This site on ribosomal protein L7Ae from Eubacteriales mixes several kinds of chemistry. Leucines and a cysteine offer a nonpolar patch beside a short strand, while glutamates, aspartates and a few basic residues line the neighbouring helices and loops. A binder has to cover the greasy surface without stranding the charges around it.

The target sequence: MTSKDRVYGMLGLAMRAGKLVSGSDAVIGAIRSGGVELLIITKDISRNSLEKILKNTGDKEITCYSFGTSEELGYALGKPDRTVAAIMDKSFAEGVSAILENINEEEDT

The starting binder, a nanobody: EVQLVESGGGLVQPGGSLRLSCAASDYISRFAVMGWYRQAPGKGREFVAAIILGILTRYADSVKGRFTISRDNSKNTVYLQMNSLRAEDTAVYYCAAKYLLGGDFDYWGQGTQVTVSS

Here is the predicted structure of the unmutated complex.
Amino acid sequence: MTSKDRVYGMLGLAMRAGKLVSGSDAVIGAIRSGGVELLIITKDISRNSLEKILKNTGDKEITCYSFGTSEELGYALGKPDRTVAAIMDKSFAEGVSAILENINEEEDT
Amino acid sequence: EVQLVESGGGLVQPGGSLRLSCAASDYISRFAVMGWYRQAPGKGREFVAAIILGILTRYADSVKGRFTISRDNSKNTVYLQMNSLRAEDTAVYYCAAKYLLGGDFDYWGQGTQVTVSS
Repeated sequence: MTSKDRVYGMLGLAMRAGKLVSGSDAVIGAIRSGGVELLIITKDISRNSLEKILKNTGDKEITCYSFGTSEELGYALGKPDRTVAAIMDKSFAEGVSAILENINEEEDT
Repeated sequence: EVQLVESGGGLVQPGGSLRLSCAASDYISRFAVMGWYRQAPGKGREFVAAIILGILTRYADSVKGRFTISRDNSKNTVYLQMNSLRAEDTAVYYCAAKYLLGGDFDYWGQGTQVTVSS
């Protein structure tokens, strides 16, 4: 089971537990309410979509990773293509972050 | 601990070009934001350019159209291409990086001097 599969598996679990929202509008809403523990932004997000999200982060300190594609994220969440997801739970966020940090350390440059 | 090492500064005539490099000791793909700041003698440190998640670039108005920020993940390096240099661009240029989208930059290089003089 690859580290990529582990990330998507955990994102799916967070979604089913009601601890993850996806899509720009839902994520912006979560950012505004102050409950976001981790943002996942896909590598193929459009410039306009990313700009919209960033305008809503302000000076909030939010852990964020650029990971995967919108097709992959949508599939993991049982949704059409998704370019952004926000995890609202600290334990899920820490678990996903730990895997993502190990993926980056294992990759050649 | 993350280290950022700038290079590529020097003395150049007005209208000339320089390319600054910032080599990082961690994979640059792991930073949410990397950027360049500069400080002229007797002045505060000012924003020059940033690259966000490798997708968006932002520039100070004073450098738009003349400077280009880019990154090369294979070389673990961020660049600042500076064209049409002016005397006002004279400063120490600092590379900066952070893992988080918000807040202040956590990591700074030692700086590289750029001097634009005839």

All structures and binding outcomes here come from computation, not measurement. Numbering runs sequentially along each chain, without antibody conventions, and residues belong to the binder unless assigned to the target.

At the start, CDR1 rests against the target's acidic C-terminal helix, CDR2 covers target Leu50 and Leu54, and CDR3 pairs its backbone with target Lys60 and Ile62. Each design is compared with the parent sequence, the best so far.

The thing to know about p.Tyr27Phe/p.Leu53Gln is that it weakens the predicted interaction. Tyr27 lies against target Asn104 and Glu105, whereas phenylalanine, lacking the hydroxyl, meets Glu105 and Asp108. Gln53 keeps target Cys64 but loses Leu50. A less polar ring among acids and an amide on a greasy patch could each contribute.

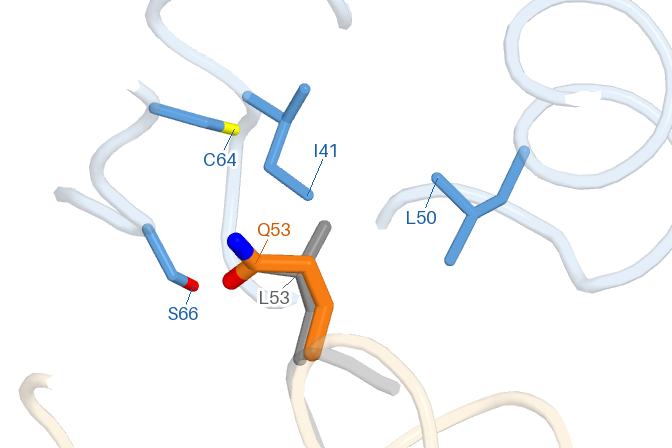
The p.Leu53Gln swap, with the old side chain gray, the new one orange, and target Ile41, Leu50, Cys64 and Ser66 blue. These views use one predicted model apiece and draw its polar contacts as dashes; the text follows the consensus of the predictions, so the two can differ.

What p.Tyr27Lys/p.Leu56Glu does, basically, is leave predicted binding about where it was. Lys27 gives up target Asn104 but forms a salt bridge with Glu105. Glu56 still touches target Leu50 and now pairs with Arg47, yet sits near the like-charged Glu51, so gains and costs may cancel. The parent sequence stays.

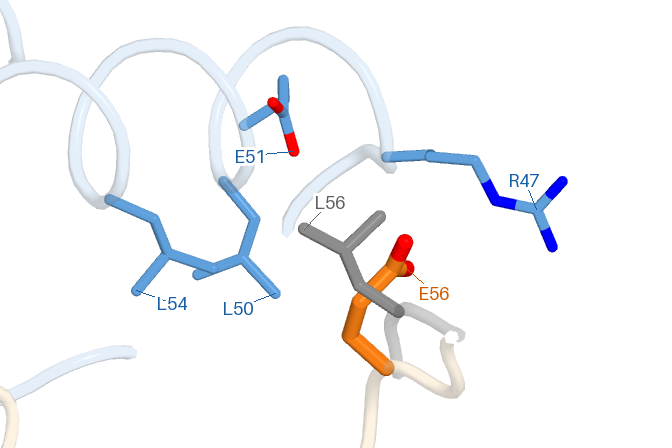
The p.Leu56Glu swap beside target Arg47, Leu50, Glu51 and Leu54.

Consider p.Leu101Val/p.Gly102Pro. Predicted affinity falls sharply, and the binder finds no reliable placement. In the parent sequence, Leu101 reaches target Leu54 and Cys64, and the two residues make backbone hydrogen bonds with target Ile62 and Lys60. Valine is shorter, and proline has no amide hydrogen and restricts the backbone, so either could upset this pairing.

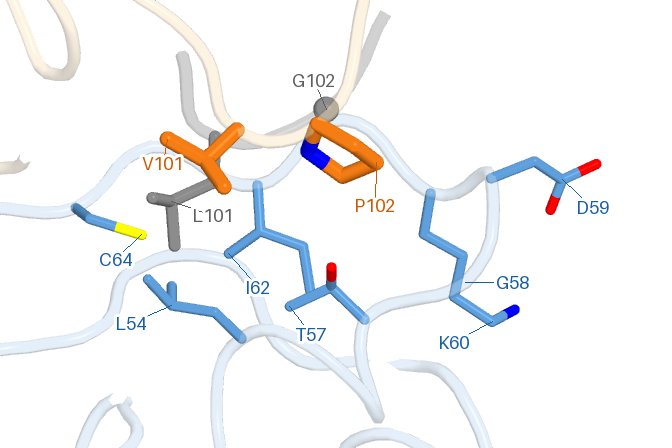
The p.Leu101Val/p.Gly102Pro swaps with target Leu54, Lys60, Ile62 and Cys64.

With p.Leu53Pro/p.Thr57Ile/p.Leu100Phe, the thing to know is that the modelled interaction weakens greatly, again without a dependable pose. Leu53 had covered target Leu50 and Cys64, Leu100 had rested on target Glu61 and Thr63, and Thr57 had no stable partner. Proline may distort CDR2, or the ring may crowd CDR3.

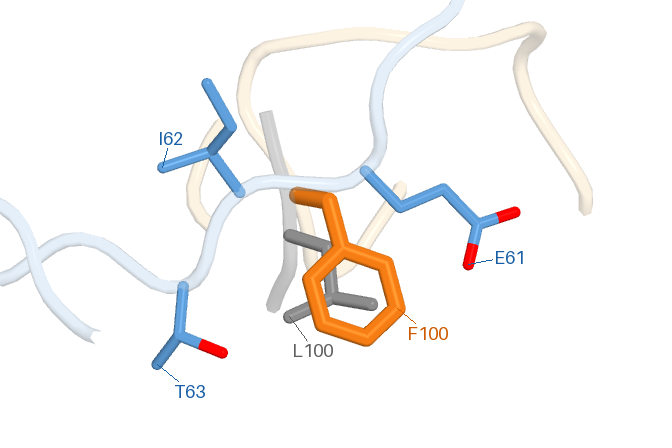
The p.Leu100Phe swap beside target Glu61, Ile62 and Thr63.

What p.Leu53Ile/p.Leu56Phe does is reduce predicted binding. The branched isoleucine keeps target Leu50 but trades Cys64 for Ile41, while Phe56 retains target Arg47 and Leu50 and loses Glu51. Both positions stay hydrophobic, which suggests that shape matters here too.

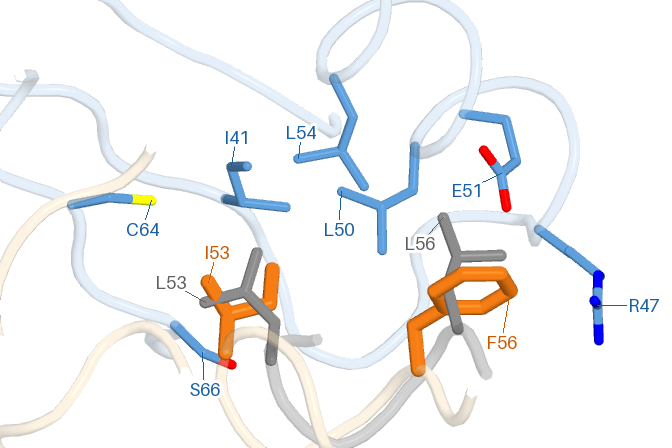
The p.Leu53Ile/p.Leu56Phe swaps among target Ile41, Arg47, Leu50, Glu51 and Cys64.

Consider p.Tyr27Arg/p.Tyr99Ile. Computed affinity is essentially unchanged. Arg27 replaces the tyrosine's packing on target Asn104 with salt bridges to Glu101 and Glu105 and a hydrogen bond to the Glu101 backbone. Position 99 loses a glancing touch on target Cys64. The contacts do not explain why the new charge pairs bring no net gain, and the starting binder remains the parent sequence.

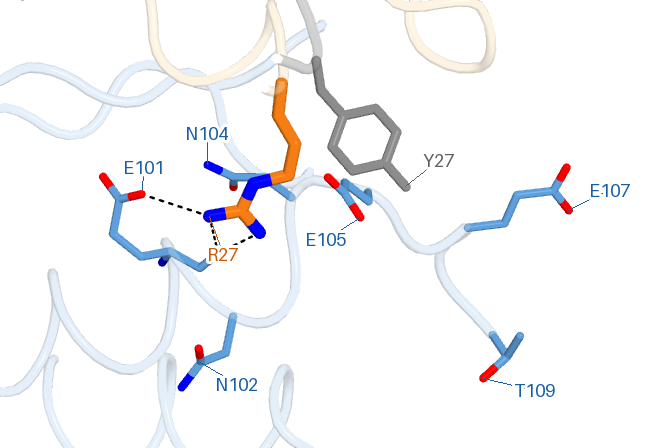
The p.Tyr27Arg swap near target Glu101, Asn104 and Glu105.

The thing to know about p.Arg58Trp/p.Leu100Ile/p.Gly103Leu is that it severely weakens the predicted interaction. No trustworthy pose emerges. Tryptophan cannot reproduce Arg58's salt bridge to target Glu51, isoleucine adds branching beside target Glu61 and Thr63, and leucine adds bulk where Gly103 skims target Asp59 and Glu61. Any of these could be responsible.

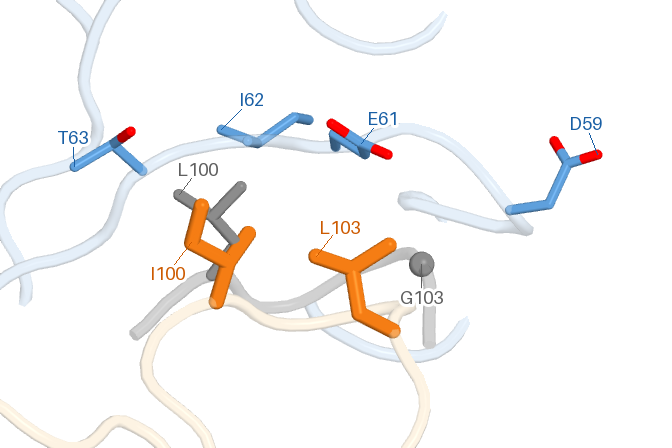
The p.Leu100Ile/p.Gly103Leu swaps alongside target Asp59, Glu61, Ile62 and Thr63.

What p.Tyr27Arg/p.Asp106Pro does is boost predicted binding. Arg27 now lies against target Glu105 and Asp108 and hydrogen-bonds to the Glu105 backbone, while Ser29 gains a hydrogen bond to target Asp108. Position 106 has no steady contact before or after, though proline might stiffen CDR3 and does remove a negative charge. Since the same arginine came without a gain earlier, its companion swap seems to matter. This design becomes the parent sequence.

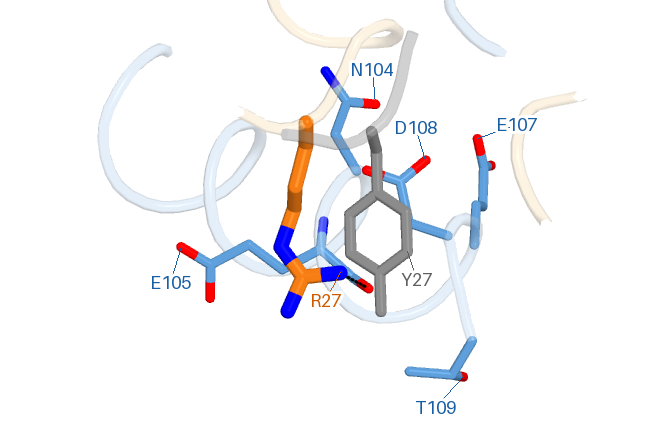
The p.Tyr27Arg swap near target Asn104, Glu105 and Asp108.

Consider p.Ser29Ala/p.Ile52Gly/p.Gly102Arg. Expected affinity drops steeply, and the docking becomes uncertain. Alanine lacks the hydroxyl that reached target Asp108, and glycine removes the side chain covering target Leu54. Arginine may also be too large where Gly102 brushes target Gly58, Lys60 and Glu61.

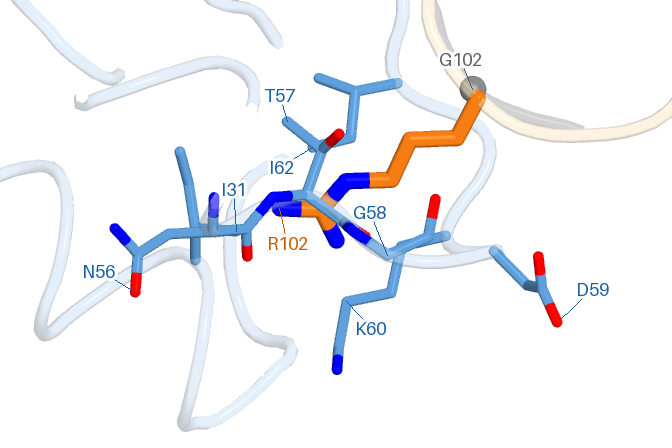
The p.Gly102Arg swap, with the variant laid onto the earlier design's pose, near target Gly58, Asp59, Lys60 and Ile62.

The thing to know about p.Ile55Leu/p.Thr57Ser is that it strengthens the modelled interaction. Leu55 keeps target Leu50 and exchanges Ile45 for Lys43 and Ser66. Ser57 preserves the backbone hydrogen bond to target Arg47 that threonine makes in the parent sequence. Leucine may fit this edge better, though its effect is not isolated. Both swaps carry forward.

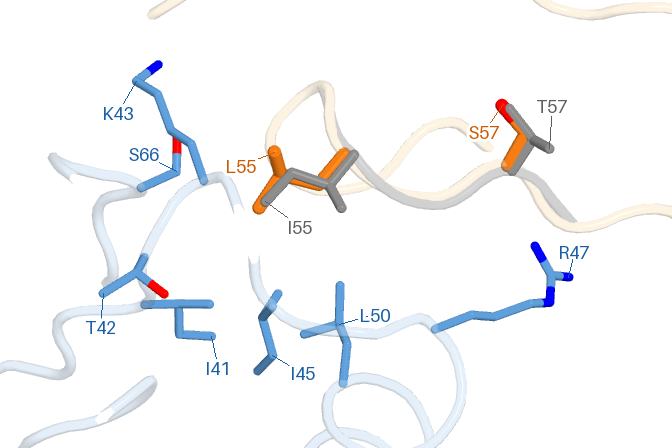
The p.Ile55Leu/p.Thr57Ser swaps with target Lys43, Ile45, Arg47, Leu50 and Ser66.

What p.Leu55Phe/p.Ser57Ala/p.Gly103Asp does is cut predicted binding heavily. Phe55 trades target Ser66 for Ile45, Ala57 keeps the backbone bond to target Arg47, and Leu56 loses target Glu51. Asp103 grazes target Gly58 and Asp59 but no longer Lys60 or Glu61. An added acid facing an acidic loop is a plausible cost, as these modest contact changes hardly explain so large a drop.

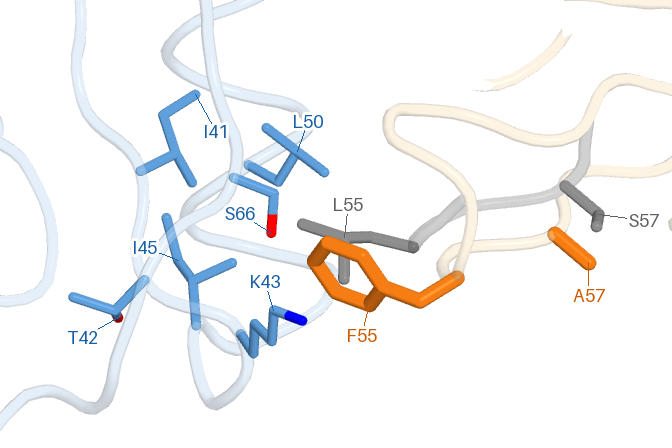
The p.Leu55Phe/p.Ser57Ala swaps near target Lys43, Ile45, Leu50 and Ser66.

Consider p.Arg27His/p.Ser29Asn/p.Arg58Asn. Predicted affinity is lowered. His27 keeps target Glu105 but loses the salt bridges that arginine now makes with Glu101 and Asp108, and Asn58 lets go of target Glu51 and Leu54. Asn29 holds target Asp108 and adds Asn104, and Arg30 gains a bridge to target Glu105, apparently too little to replace two arginines.

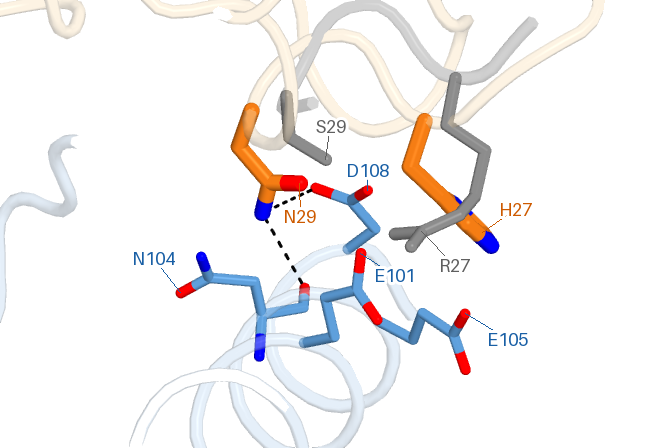
The p.Arg27His/p.Ser29Asn swaps with target Glu101, Asn104, Glu105 and Asp108.

The thing to know about p.Arg58His/p.Leu101Phe is that it weakens the computed interaction. Phe101 keeps leucine's contacts and backbone bond, and extends its packing to target Leu39, Ile53, Thr57 and Ile62. His58, however, reaches neither target Glu51 nor Leu54. The lost salt bridge may outweigh the extra packing, or the ring may fit too tightly.

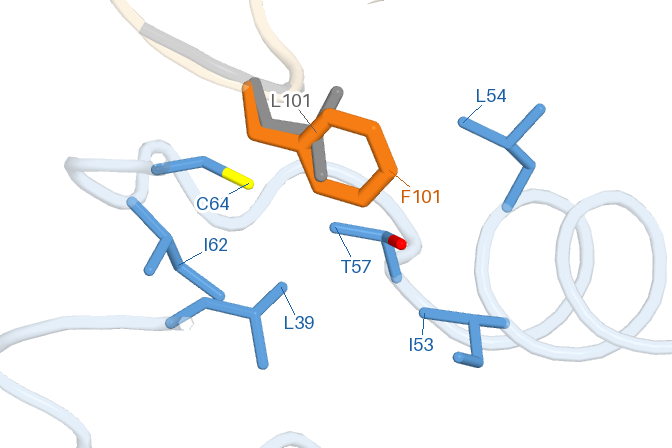
The p.Leu101Phe swap among target Leu39, Ile53, Leu54, Thr57, Ile62 and Cys64.

What p.Leu53Pro/p.Leu56Ser/p.Ser57Ala does is reduce predicted binding drastically. The binder adopts a different pose. Position 53 leaves target Cys64, position 56 leaves Arg47, Leu50 and Glu51, and position 57 loses its backbone bond to Arg47. Removing two leucines probably strips CDR2 of much of its hydrophobic grip.

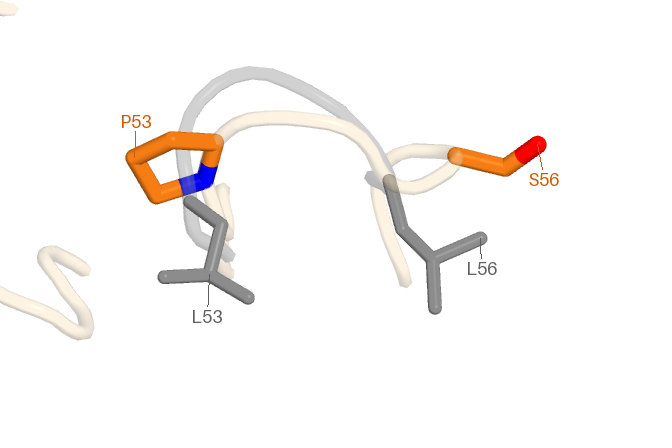
The p.Leu53Pro/p.Leu56Ser swaps, with the old binder laid onto the new pose and no target residue close enough to draw.

Consider p.Arg30Ser/p.Leu100Gly/p.Phe105Ala. Modelled affinity is raised. Ser30 hydrogen-bonds to target Glu101 in place of a salt bridge. Gly100 gives up packing on target Glu61, Ile62 and Thr63 for a backbone hydrogen bond to Glu61, and position 105 remains without steady contact. Elsewhere, Leu53 gains target Ile41 and Tyr65, and Ser29 gains Asn104. Smaller side chains may let the loops settle closer. This is the new parent sequence.

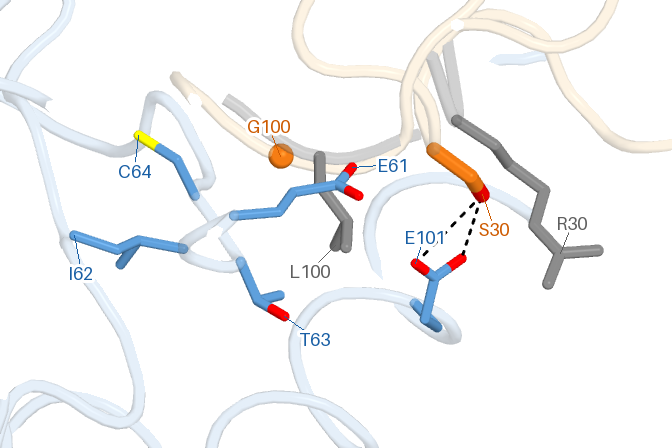
The p.Arg30Ser/p.Leu100Gly swaps with target Glu61, Ile62, Thr63 and Glu101.

The thing to know about p.Arg27Tyr/p.Gly100Leu is that it greatly weakens the predicted interaction. The pose becomes unreliable. Tyrosine cannot make Arg27's salt bridges to target Glu101, Glu105 and Asp108, and leucine returns bulk to where Gly100 bonds with target Glu61. Both residues are accommodated in the starting binder, so their cost presumably depends on the other accumulated swaps.

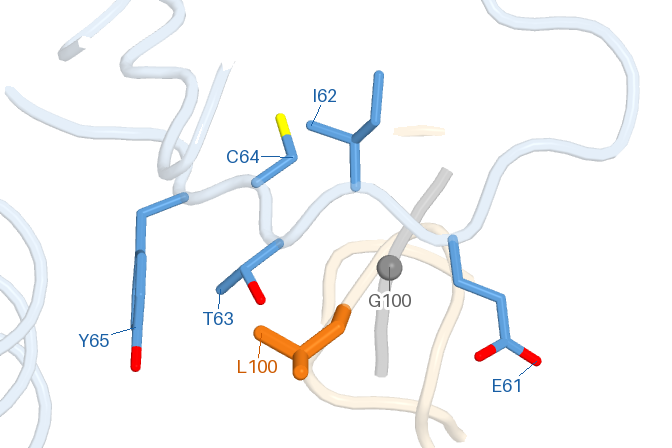
The p.Gly100Leu swap beside target Glu61, Ile62, Thr63 and Cys64.

The best design carries p.Tyr27Arg/p.Arg30Ser/p.Ile55Leu/p.Thr57Ser/p.Leu100Gly/p.Phe105Ala/p.Asp106Pro. It is predicted to bind far better than the starting binder, with a confidently modelled interface.

Its sequence: EVQLVESGGGLVQPGGSLRLSCAASDRISSFAVMGWYRQAPGKGREFVAAIILGLLSRYADSVKGRFTISRDNSKNTVYLQMNSLRAEDTAVYYCAAKYGLGGDAPYWGQGTQVTVSS

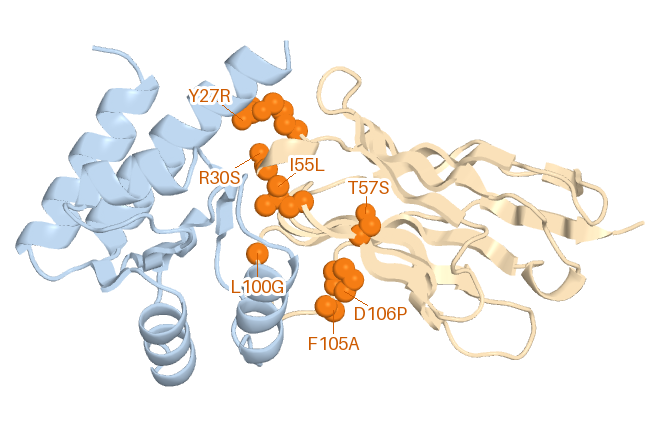
The whole final complex, with the target pale blue, the binder pale orange, and side chains that differ from the start as orange spheres.

Because swaps come in groups, the lesson at any single position is an inference. Against the target's acidic helix, the predictions favor Arg27 reaching Glu101, Glu105 and Asp108, supported by small hydrogen-bonding side chains at binder positions 29 and 30. Over the nonpolar patch around target Leu50, Leu54 and Cys64, they favor aliphatic residues: Ile52 and leucines at 53, 55, 56 and 101, with Arg58 pairing with target Glu51 at the rim. In CDR3 they favor glycines at 100, 102 and 103, leaving the backbone free to bond along target Gly58 to Ile62. They disfavor designs that put proline at binder positions 53 or 102, aromatic rings in place of those leucines, bulk or acid at 103, or a neutral residue at 58.